Nanobody substitutions against a Fusobacterium PTS mannose transporter subunit IIC

The target is PTS mannose transporter subunit IIC from an unclassified Fusobacterium.

Target sequence, possibly a single domain: MGNQIWVAVLCHGNWGKELIEDIKKLFGLKNKFLVFPLLPNMSVEEYREEVEKVLKVAPQNTILISDLYGGTTSNTAIYLGIKYNLNAISGLSFSVILEIDKEEKVEKILEVLFLKQNKNVICVNLIEEFKKI

Starting nanobody, numbered sequentially rather than by an antibody scheme: QVQLQESGGGLVQAGGSLRLSCAASGSIFNFDITGWYRQAPGKLRELVAAITIGGGTIYADSVKGRFTISRDNAKNTVYLQMNSLKAEDTAVYYCNARDFGSPSGSDYWGQGTQVTVSS

The two are predicted to dock like this:
């Protein structure tokens, strides 16, 4: 259990898995990245269950990141984020992963991504957007 | 088609309490997230509270400690217990239910119920 952030990556298909593997090879990663591909034959409920199995044992220093706003991955991140009191963002990219991996606290990740001007990333705070609807 | 029916609004004195109810009718009932938003004149609609079918909750900072959201699964009804009411709680309160069972998701809105808090 160190001070690692757990980063749950929810992505359509396998590209998010490939992204994380390539970043790890090129730069290394100090935090724990867990990738959950949404595969073509999975129902929403099946996908939610697969992610939840891991989140049940995840530390509070966990953040969810999805690839597509308004889709199944984002909706799953919102649902489980509320259920487990975890932060969730949308906008999976090489740059966002690098920014996340610089930090050891989710609070600081959110500060860097949303409270300061950051030209390297474009992302959405899914829980805050849920509050504004 | 799913319909949401709010009840329990009305006029109440500051410091008083109200309990709002949201009942779902129709063929689709297992909403993933059900909750309450409110809108006061001249203000944007804001979340008050929401509850997942699995029991997770979220509250606006302005109502924490005063409002409690709950779900009665047998009656398919969601309640908002509003205690220690203040003038700034005056608003139209809307029930919202979300069904994430499709990739695009669907949400449903009630017509709203007026809550007025007088001094």

Every structure and outcome here is a computed prediction, and none comes from a measurement.

The first variant carries p.Thr57Gly in the binder's CDR2, and computed binding goes up sharply. Thr57 only grazes target Ile82, and Gly57 does little more, brushing Ile82 and Lys83. The larger changes lie nearby: binder Ile33 now rests against target Ile82 and the backbone of binder Gly54 hydrogen bonds to target Tyr79, although binder Ile58 leaves target Lys131. Glycine probably lets the loop settle better against the target. This variant becomes the current lead.

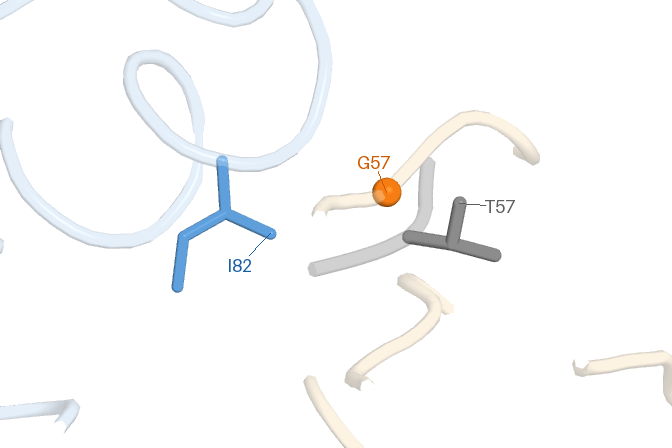
The p.Thr57Gly substitution beside target Ile82, with the old residue in gray, the new in orange and the target in blue. Only one of the repeated predictions is pictured each time, with dashes for its possible hydrogen bonds; the description keeps to bonds found in a majority of the models.

With p.Gly54Asp in CDR2 and p.Arg98His in CDR3, computed binding stays about level. Asp54 still hydrogen bonds to target Tyr79 and adds packing and a salt bridge with target Lys83, but it also sits near the negative charge of target Glu52. The attraction and repulsion may cancel. His98 lies against target Phe130, as the arginine does. The current lead is kept.

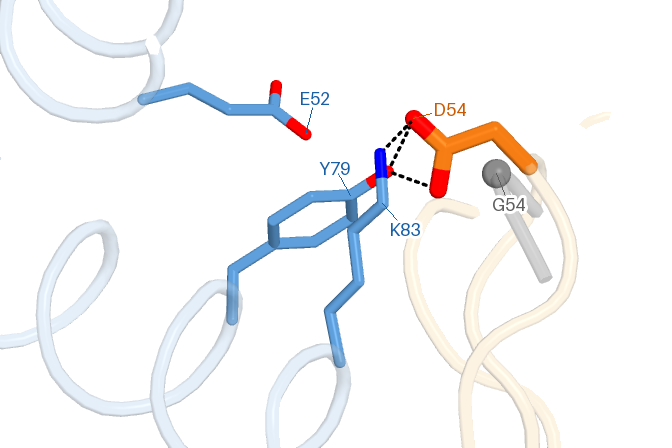
The p.Gly54Asp substitution with target Glu52, Tyr79 and Lys83.

Substituting p.Gly55Glu in CDR2 sends computed binding down. Either residue only skims target Lys83, and no salt bridge forms despite the opposite charges. Meanwhile, binder Ile33 loses target Ile82, and binder Gly54 loses its backbone hydrogen bond to target Tyr79. A side chain here seems to disturb the loop's fit, and Gly55 stays.

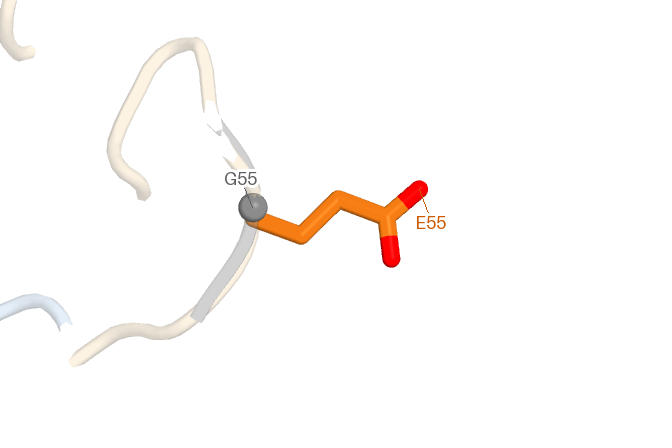
The p.Gly55Glu substitution, with no target residue near enough to draw.

The next variant combines p.Asp32Pro in CDR1, p.Thr52Leu and p.Gly56Leu in CDR2, and p.Phe100Pro in CDR3. Computed binding goes down steeply, and the set is dropped. The variant cannot be placed reliably on the target, so only the old contacts are known. In the current lead, Asp32 forms a salt bridge with target Arg48, and Asp32, Thr52 and Phe100 all lean on target Tyr79, while Gly56 lies at the fringe. The prolines remove a charge and an aromatic ring and may distort their loops, but no single substitution can be blamed.

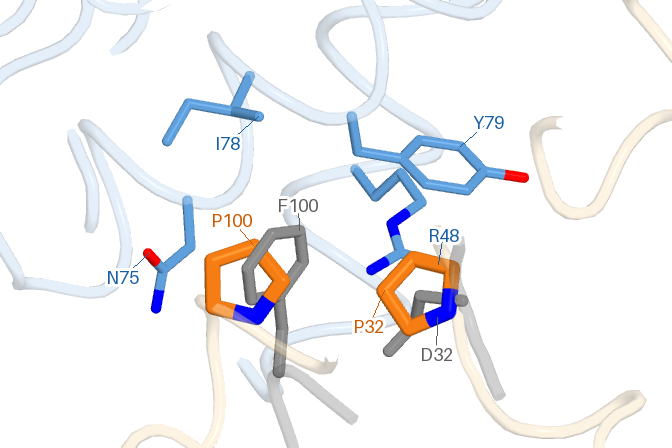
The p.Phe100Pro and p.Asp32Pro substitutions laid onto the earlier design's pose, with target Arg48, Asn75, Ile78 and Tyr79.

For p.Asn96Gly, at the base of CDR3, computed binding goes down. Asn96 has only a glancing contact with target Ile133, and glycine makes no lasting one. In the framework, binder Arg45 loses its hydrogen bond to the backbone of target Ile133, and binder Leu47 loses its backbone pairing with target Lys131. Asn96 may help position this face of the nanobody, and it is retained.

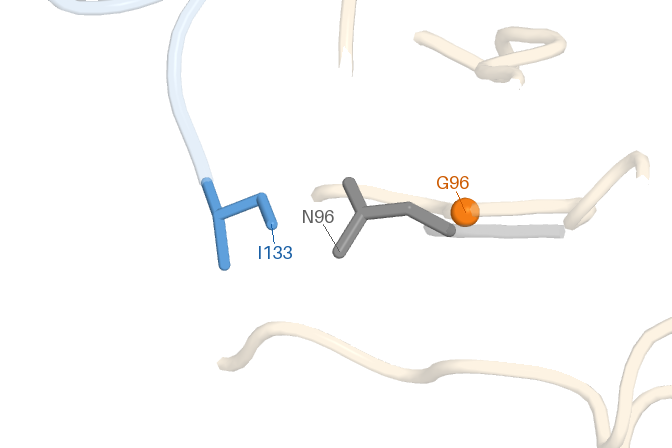
The p.Asn96Gly substitution beside target Ile133.

When p.Ile53Ser, p.Gly56Leu and p.Gly57Met in CDR2 are combined with p.Asp107Leu in CDR3, computed binding goes far down. No dependable model of the complex emerges. In the current lead, Ile53 rests on target Tyr79, the glycines skim target Ile82 and Lys83, and Asp107 grazes target Ile133. Bulky residues in place of both glycines could crowd the loop, though their effect cannot be separated from the rest. None of these substitutions is kept.

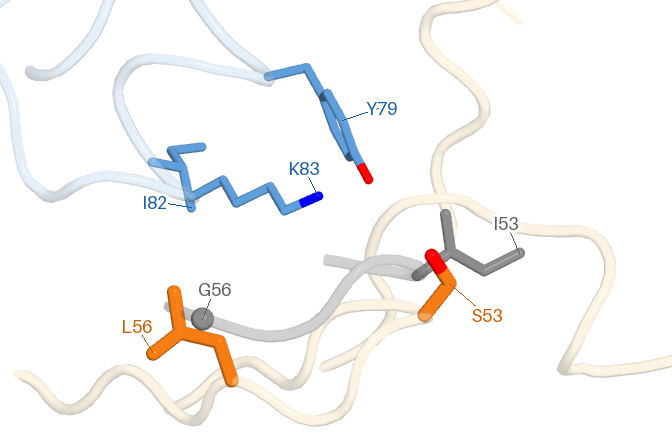
The p.Gly56Leu and p.Ile53Ser substitutions with target Tyr79, Ile82 and Lys83.

Pairing p.Ile58Leu in CDR2 with p.Arg98Trp in CDR3 takes computed binding up. Leu58 keeps the contact with target Ile82 and gives up target Asn85. Trp98 covers target Phe130, as arginine does, and also reaches Ile133, plausibly because a broad ring suits this hydrophobic pair. Elsewhere, binder Pro103 gains a backbone hydrogen bond with target Thr72, while binder Leu47 leaves target Phe130 and binder Phe100 leaves target Ile78. Both substitutions enter the current lead.

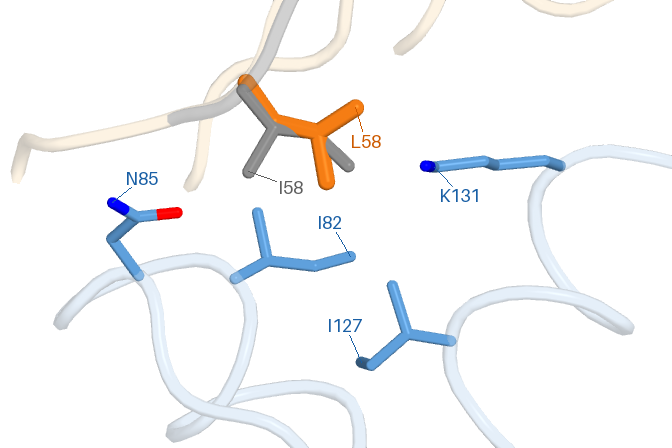
The p.Ile58Leu substitution with target Ile82, Asn85, Ile127 and Lys131.

With p.Asp32Asn in CDR1 and p.Ser104Gly in CDR3, computed binding goes down. Asn32 still lies against target Tyr79 but, being neutral, loses the salt bridge to target Arg48. Position 104 makes only faint contact either way, and binder Gly54 loses its backbone hydrogen bonds to target Tyr79 and Lys83. The missing charge is the likeliest cause, although it is not tested alone. The current lead stands.

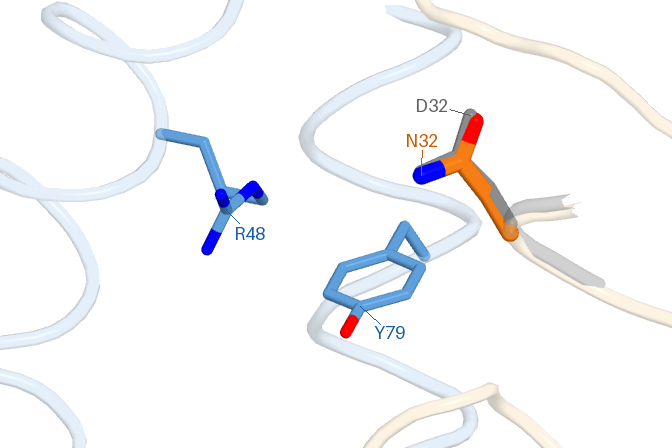
The p.Asp32Asn substitution with target Arg48 and Tyr79.

The charge reversal p.Asp107Lys in CDR3 leaves computed binding essentially unchanged. Asp107 just brushes target Ile133, and lysine finds no stable partner, while binder Leu47 regains target Phe130. Charge appears to matter little at this peripheral position, and the variant is not taken forward.

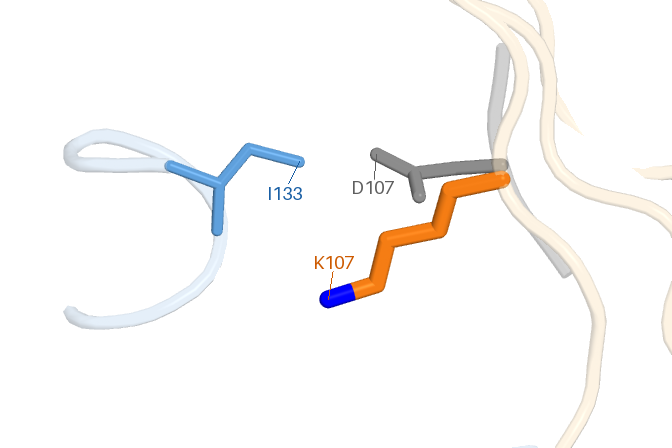
The p.Asp107Lys substitution beside target Ile133.

Making p.Ile53Met and p.Leu58Trp together in CDR2 brings computed binding down sharply. Met53 hardly reaches target Tyr79, where isoleucine sits firmly, and Trp58 contacts target Lys131 instead of Ile82. Binder Ala50 loses target Phe130, and binder Pro103 loses its hydrogen bond to target Thr72. New contacts from binder Ile33 and Leu47 evidently do not compensate. The pair probably loosens CDR2 from the helix bearing Tyr79 and Ile82, and it is discarded.

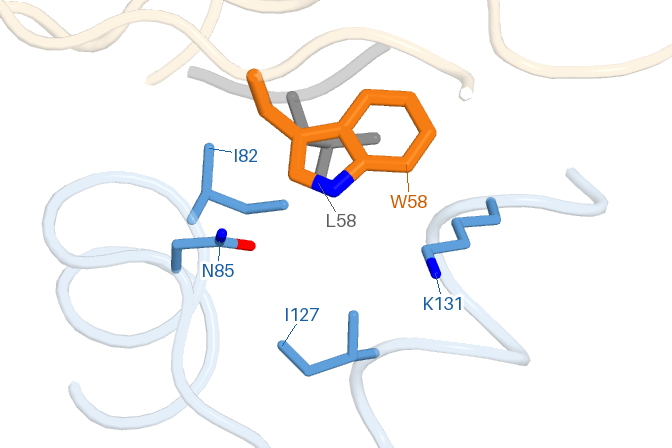
The p.Leu58Trp substitution with target Ile82, Asn85, Ile127 and Lys131.

The reversion p.Trp98Arg in CDR3 moves computed binding down. Arginine reaches the same target residues, Phe130 and Ile133, but binder Ile33 loses target Ile82 and binder Pro103 loses target Thr72, even as binder Leu47 recovers target Phe130. Because this variant isolates position 98, it shows that tryptophan is predicted to do better than arginine here, perhaps because an uncharged side chain better matches the nonpolar surface. Trp98 stays in the current lead.

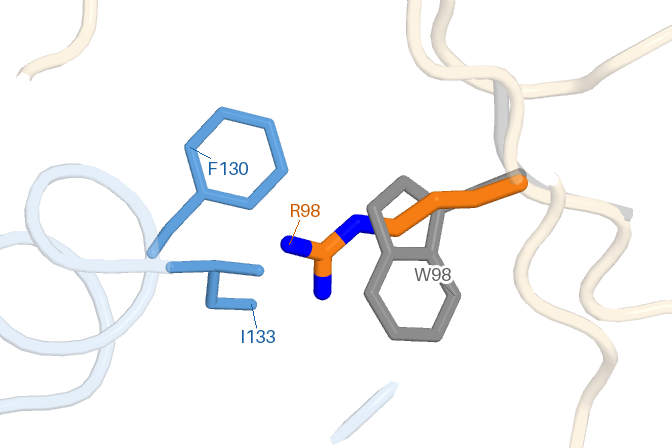
The p.Trp98Arg substitution with target Phe130 and Ile133.

With p.Gly55Lys in CDR2, computed binding goes down. Lysine, like glycine, only grazes target Lys83. The losses seen with glutamate recur, binder Ile33 from target Ile82 and binder Gly54 from target Tyr79, and binder Ala50 also leaves target Phe130. Since opposite charges give similar results, the loop probably depends on glycine's small size or backbone freedom. The substitution is dropped.

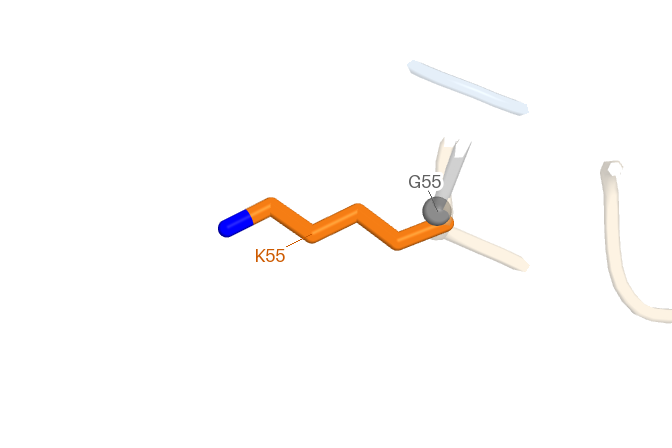
The p.Gly55Lys substitution, with no target residue close enough to show.

A variant with p.Gly57Thr in CDR2 and p.Ser104Asp in CDR3 sees computed binding go down. Position 57 skims target Ile82 either way, and Asp104 gives up serine's faint contact with target Asn75. Binder Ile33 comes off target Ile82, and the backbone hydrogen bonds from binder Gly54 to target Lys83 and binder Pro103 to target Thr72 disappear. This fits an indirect benefit from Gly57, though Asp104 may contribute. Neither substitution is adopted.

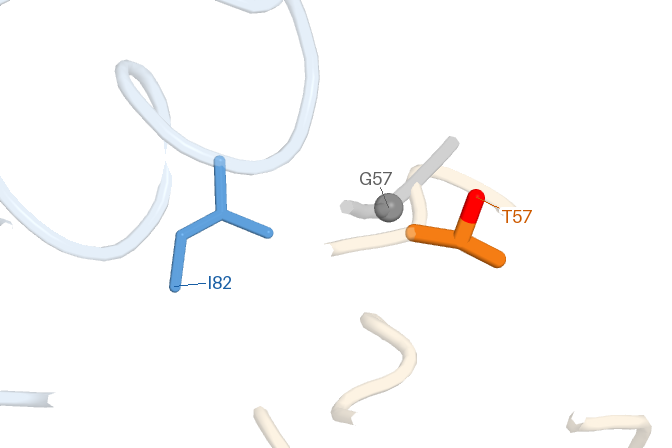
The p.Gly57Thr substitution beside target Ile82.

Combining p.Ile33Val in CDR1, p.Gly54Ser and p.Gly55Pro in CDR2, and p.Asn96Ile in CDR3 drives computed binding far down. The shorter Val33 keeps target Ile82 and Phe130 but misses Tyr79. Ser54 lacks glycine's backbone hydrogen bonds to target Tyr79 and Lys83, and neither Pro55 nor Ile96 holds a contact. Binder Ala50, Ile53 and Leu58 all lose packing, although binder Phe100 picks up target Ile78 and Phe130. CDR2 appears to be unseated, with no individual cause identifiable, and the current lead remains.

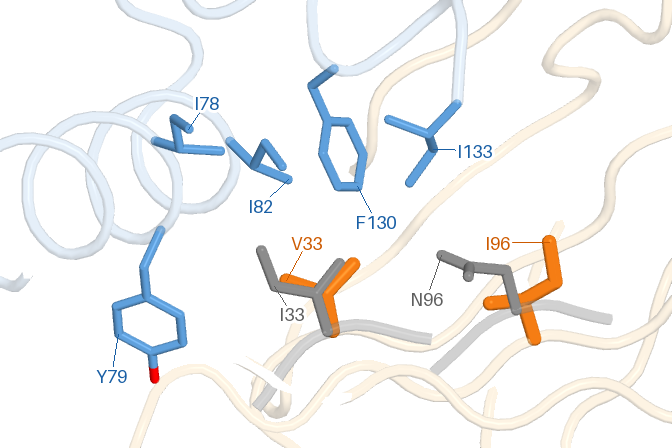
The p.Ile33Val and p.Asn96Ile substitutions with target Ile78, Tyr79, Ile82, Phe130 and Ile133.

On its own, p.Phe100Ser in CDR3 takes computed binding down by a large margin. Phenylalanine lies against target Asn75 and Tyr79, whereas serine keeps Asn75, loses Tyr79 and hydrogen bonds to target Arg48. Binder Ala50 also leaves target Phe130, and binder Gly54 loses its backbone hydrogen bonds. A new polar contact apparently cannot replace the ring, which may steady the wider interface. Phe100 is kept.

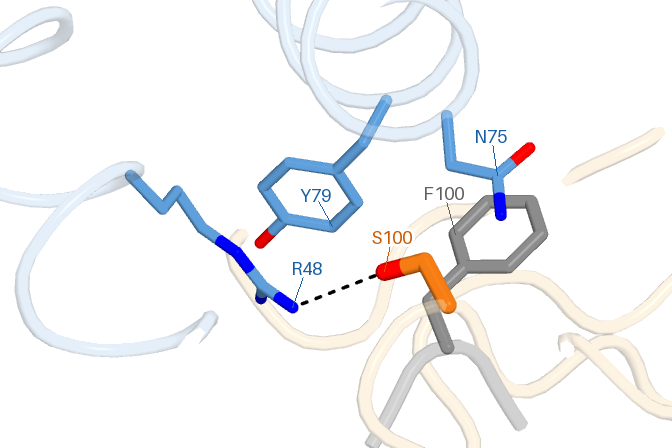
The p.Phe100Ser substitution with target Arg48, Asn75 and Tyr79.

After p.Gly101Gln in CDR3, computed binding is about the same. Glycine brushes target Val44 and Glu45, and glutamine makes a hydrogen bond to that glutamate. However, binder Ala50 loses target Phe130 and binder Pro103 loses its backbone bond to target Thr72, which may offset the gain. The current lead does not change.

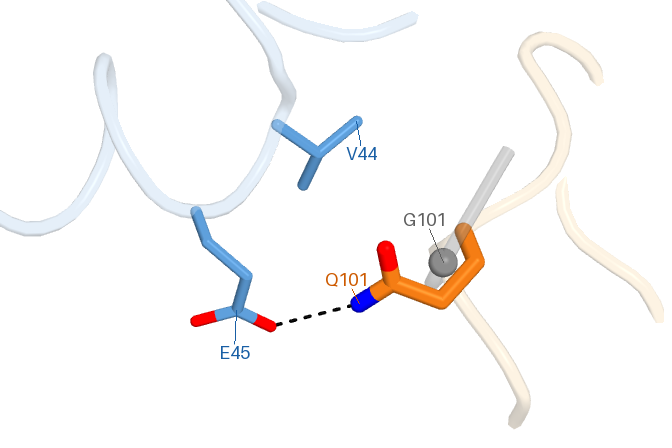
The p.Gly101Gln substitution with target Val44 and Glu45.

Another variant joins p.Phe31Ile in CDR1, p.Ile53Asn in CDR2, and p.Trp98Val and p.Asp107Lys in CDR3, and computed binding goes up. Position 31 has no persistent target contact before or after. Asn53 preserves the packing against target Tyr79 and adds a hydrogen bond to it. Val98 holds target Phe130 but releases Ile133, which Lys107 now lies against, presumably through its hydrocarbon stem.

Binder Leu58 gains target Ile127 and binder Phe100 gains target Ile78, while binder Arg45 and Leu47 lose their hydrogen bonds and binder Ala50 leaves target Phe130. Lys107 alone makes no appreciable difference, so it may be useful only beside the smaller Val98, or may simply be tolerated. The credit belongs to the whole set, which becomes the current lead.

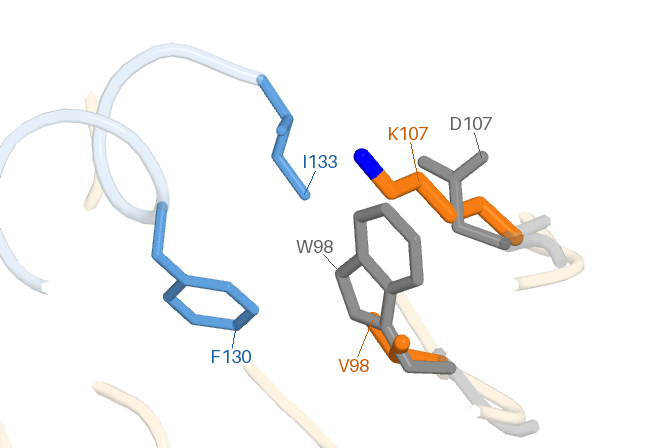
The p.Trp98Val and p.Asp107Lys substitutions with target Phe130 and Ile133.

With p.Ile33Tyr in CDR1, computed binding goes down steeply. Isoleucine spans target Tyr79 and Phe130, whereas tyrosine contacts Ile82 and Phe130 and misses Tyr79. Binder Phe100 gains target Phe130 without rescuing the result. The larger ring probably fits this space poorly, and Ile33 stays.

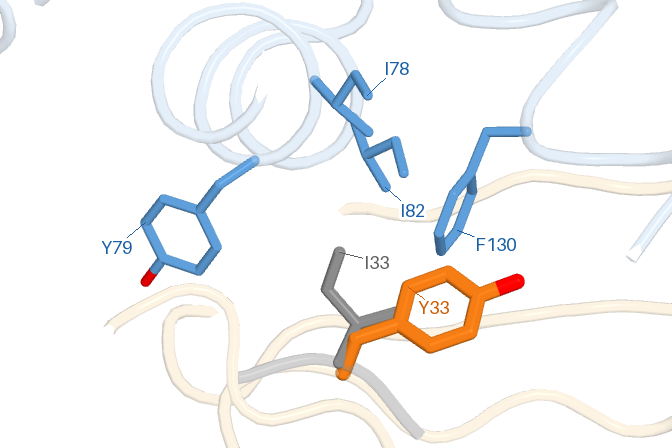
The p.Ile33Tyr substitution with target Ile78, Tyr79, Ile82 and Phe130.

The best design overall carries p.Phe31Ile, p.Ile53Asn, p.Thr57Gly, p.Ile58Leu, p.Arg98Val and p.Asp107Lys. Its computed binding is far above that of the starting nanobody, and its interface is predicted with confidence.

Final sequence: QVQLQESGGGLVQAGGSLRLSCAASGSIFNIDITGWYRQAPGKLRELVAAITNGGGGLYADSVKGRFTISRDNAKNTVYLQMNSLKAEDTAVYYCNAVDFGSPSGSKYWGQGTQVTVSS

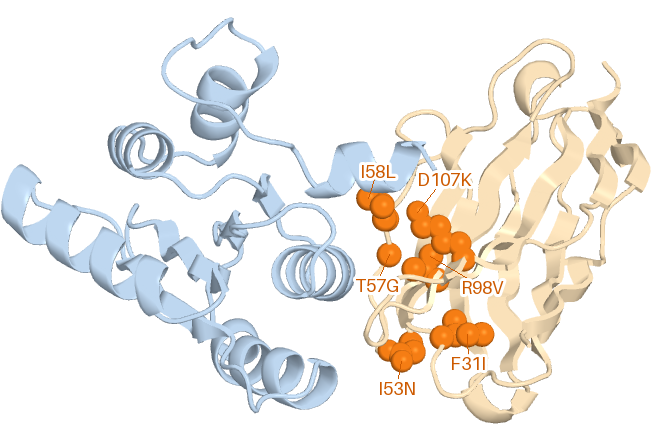
The whole final complex, with the target in pale blue, the binder in pale orange and the side chains that differ from the start as orange spheres.

The predictions favor a binder that covers both the target helix bearing Ile78, Tyr79 and Ile82 and the target's C-terminal stretch around Phe130 and Ile133. Target Tyr79 is the hub, contacted by binder Asp32, Ile33, Thr52, Asn53 and Phe100. The clearest preferences are for the aromatic ring at binder position 100 and isoleucine at 33. Combined substitutions also point, less firmly, to an acidic residue at 32 facing target Arg48, a residue at 53 that stays against target Tyr79, and a medium aliphatic side chain at 58 against target Ile82.

At the target's C terminus, the predictions favor a hydrophobic residue at binder position 98, alongside framework contacts from Tyr37, Leu47 and Trp109. They also favor binder Gly55, Gly57 and Asn96, which scarcely touch the target but seem to position residues that do. Avoid charged side chains at 55, replacing the glycine at 57, removing the side chain at 96, and trading packing on target Tyr79 for contacts elsewhere. Extra polar contacts from binder positions 54 and 101 bring no clear predicted gain in the variants tried.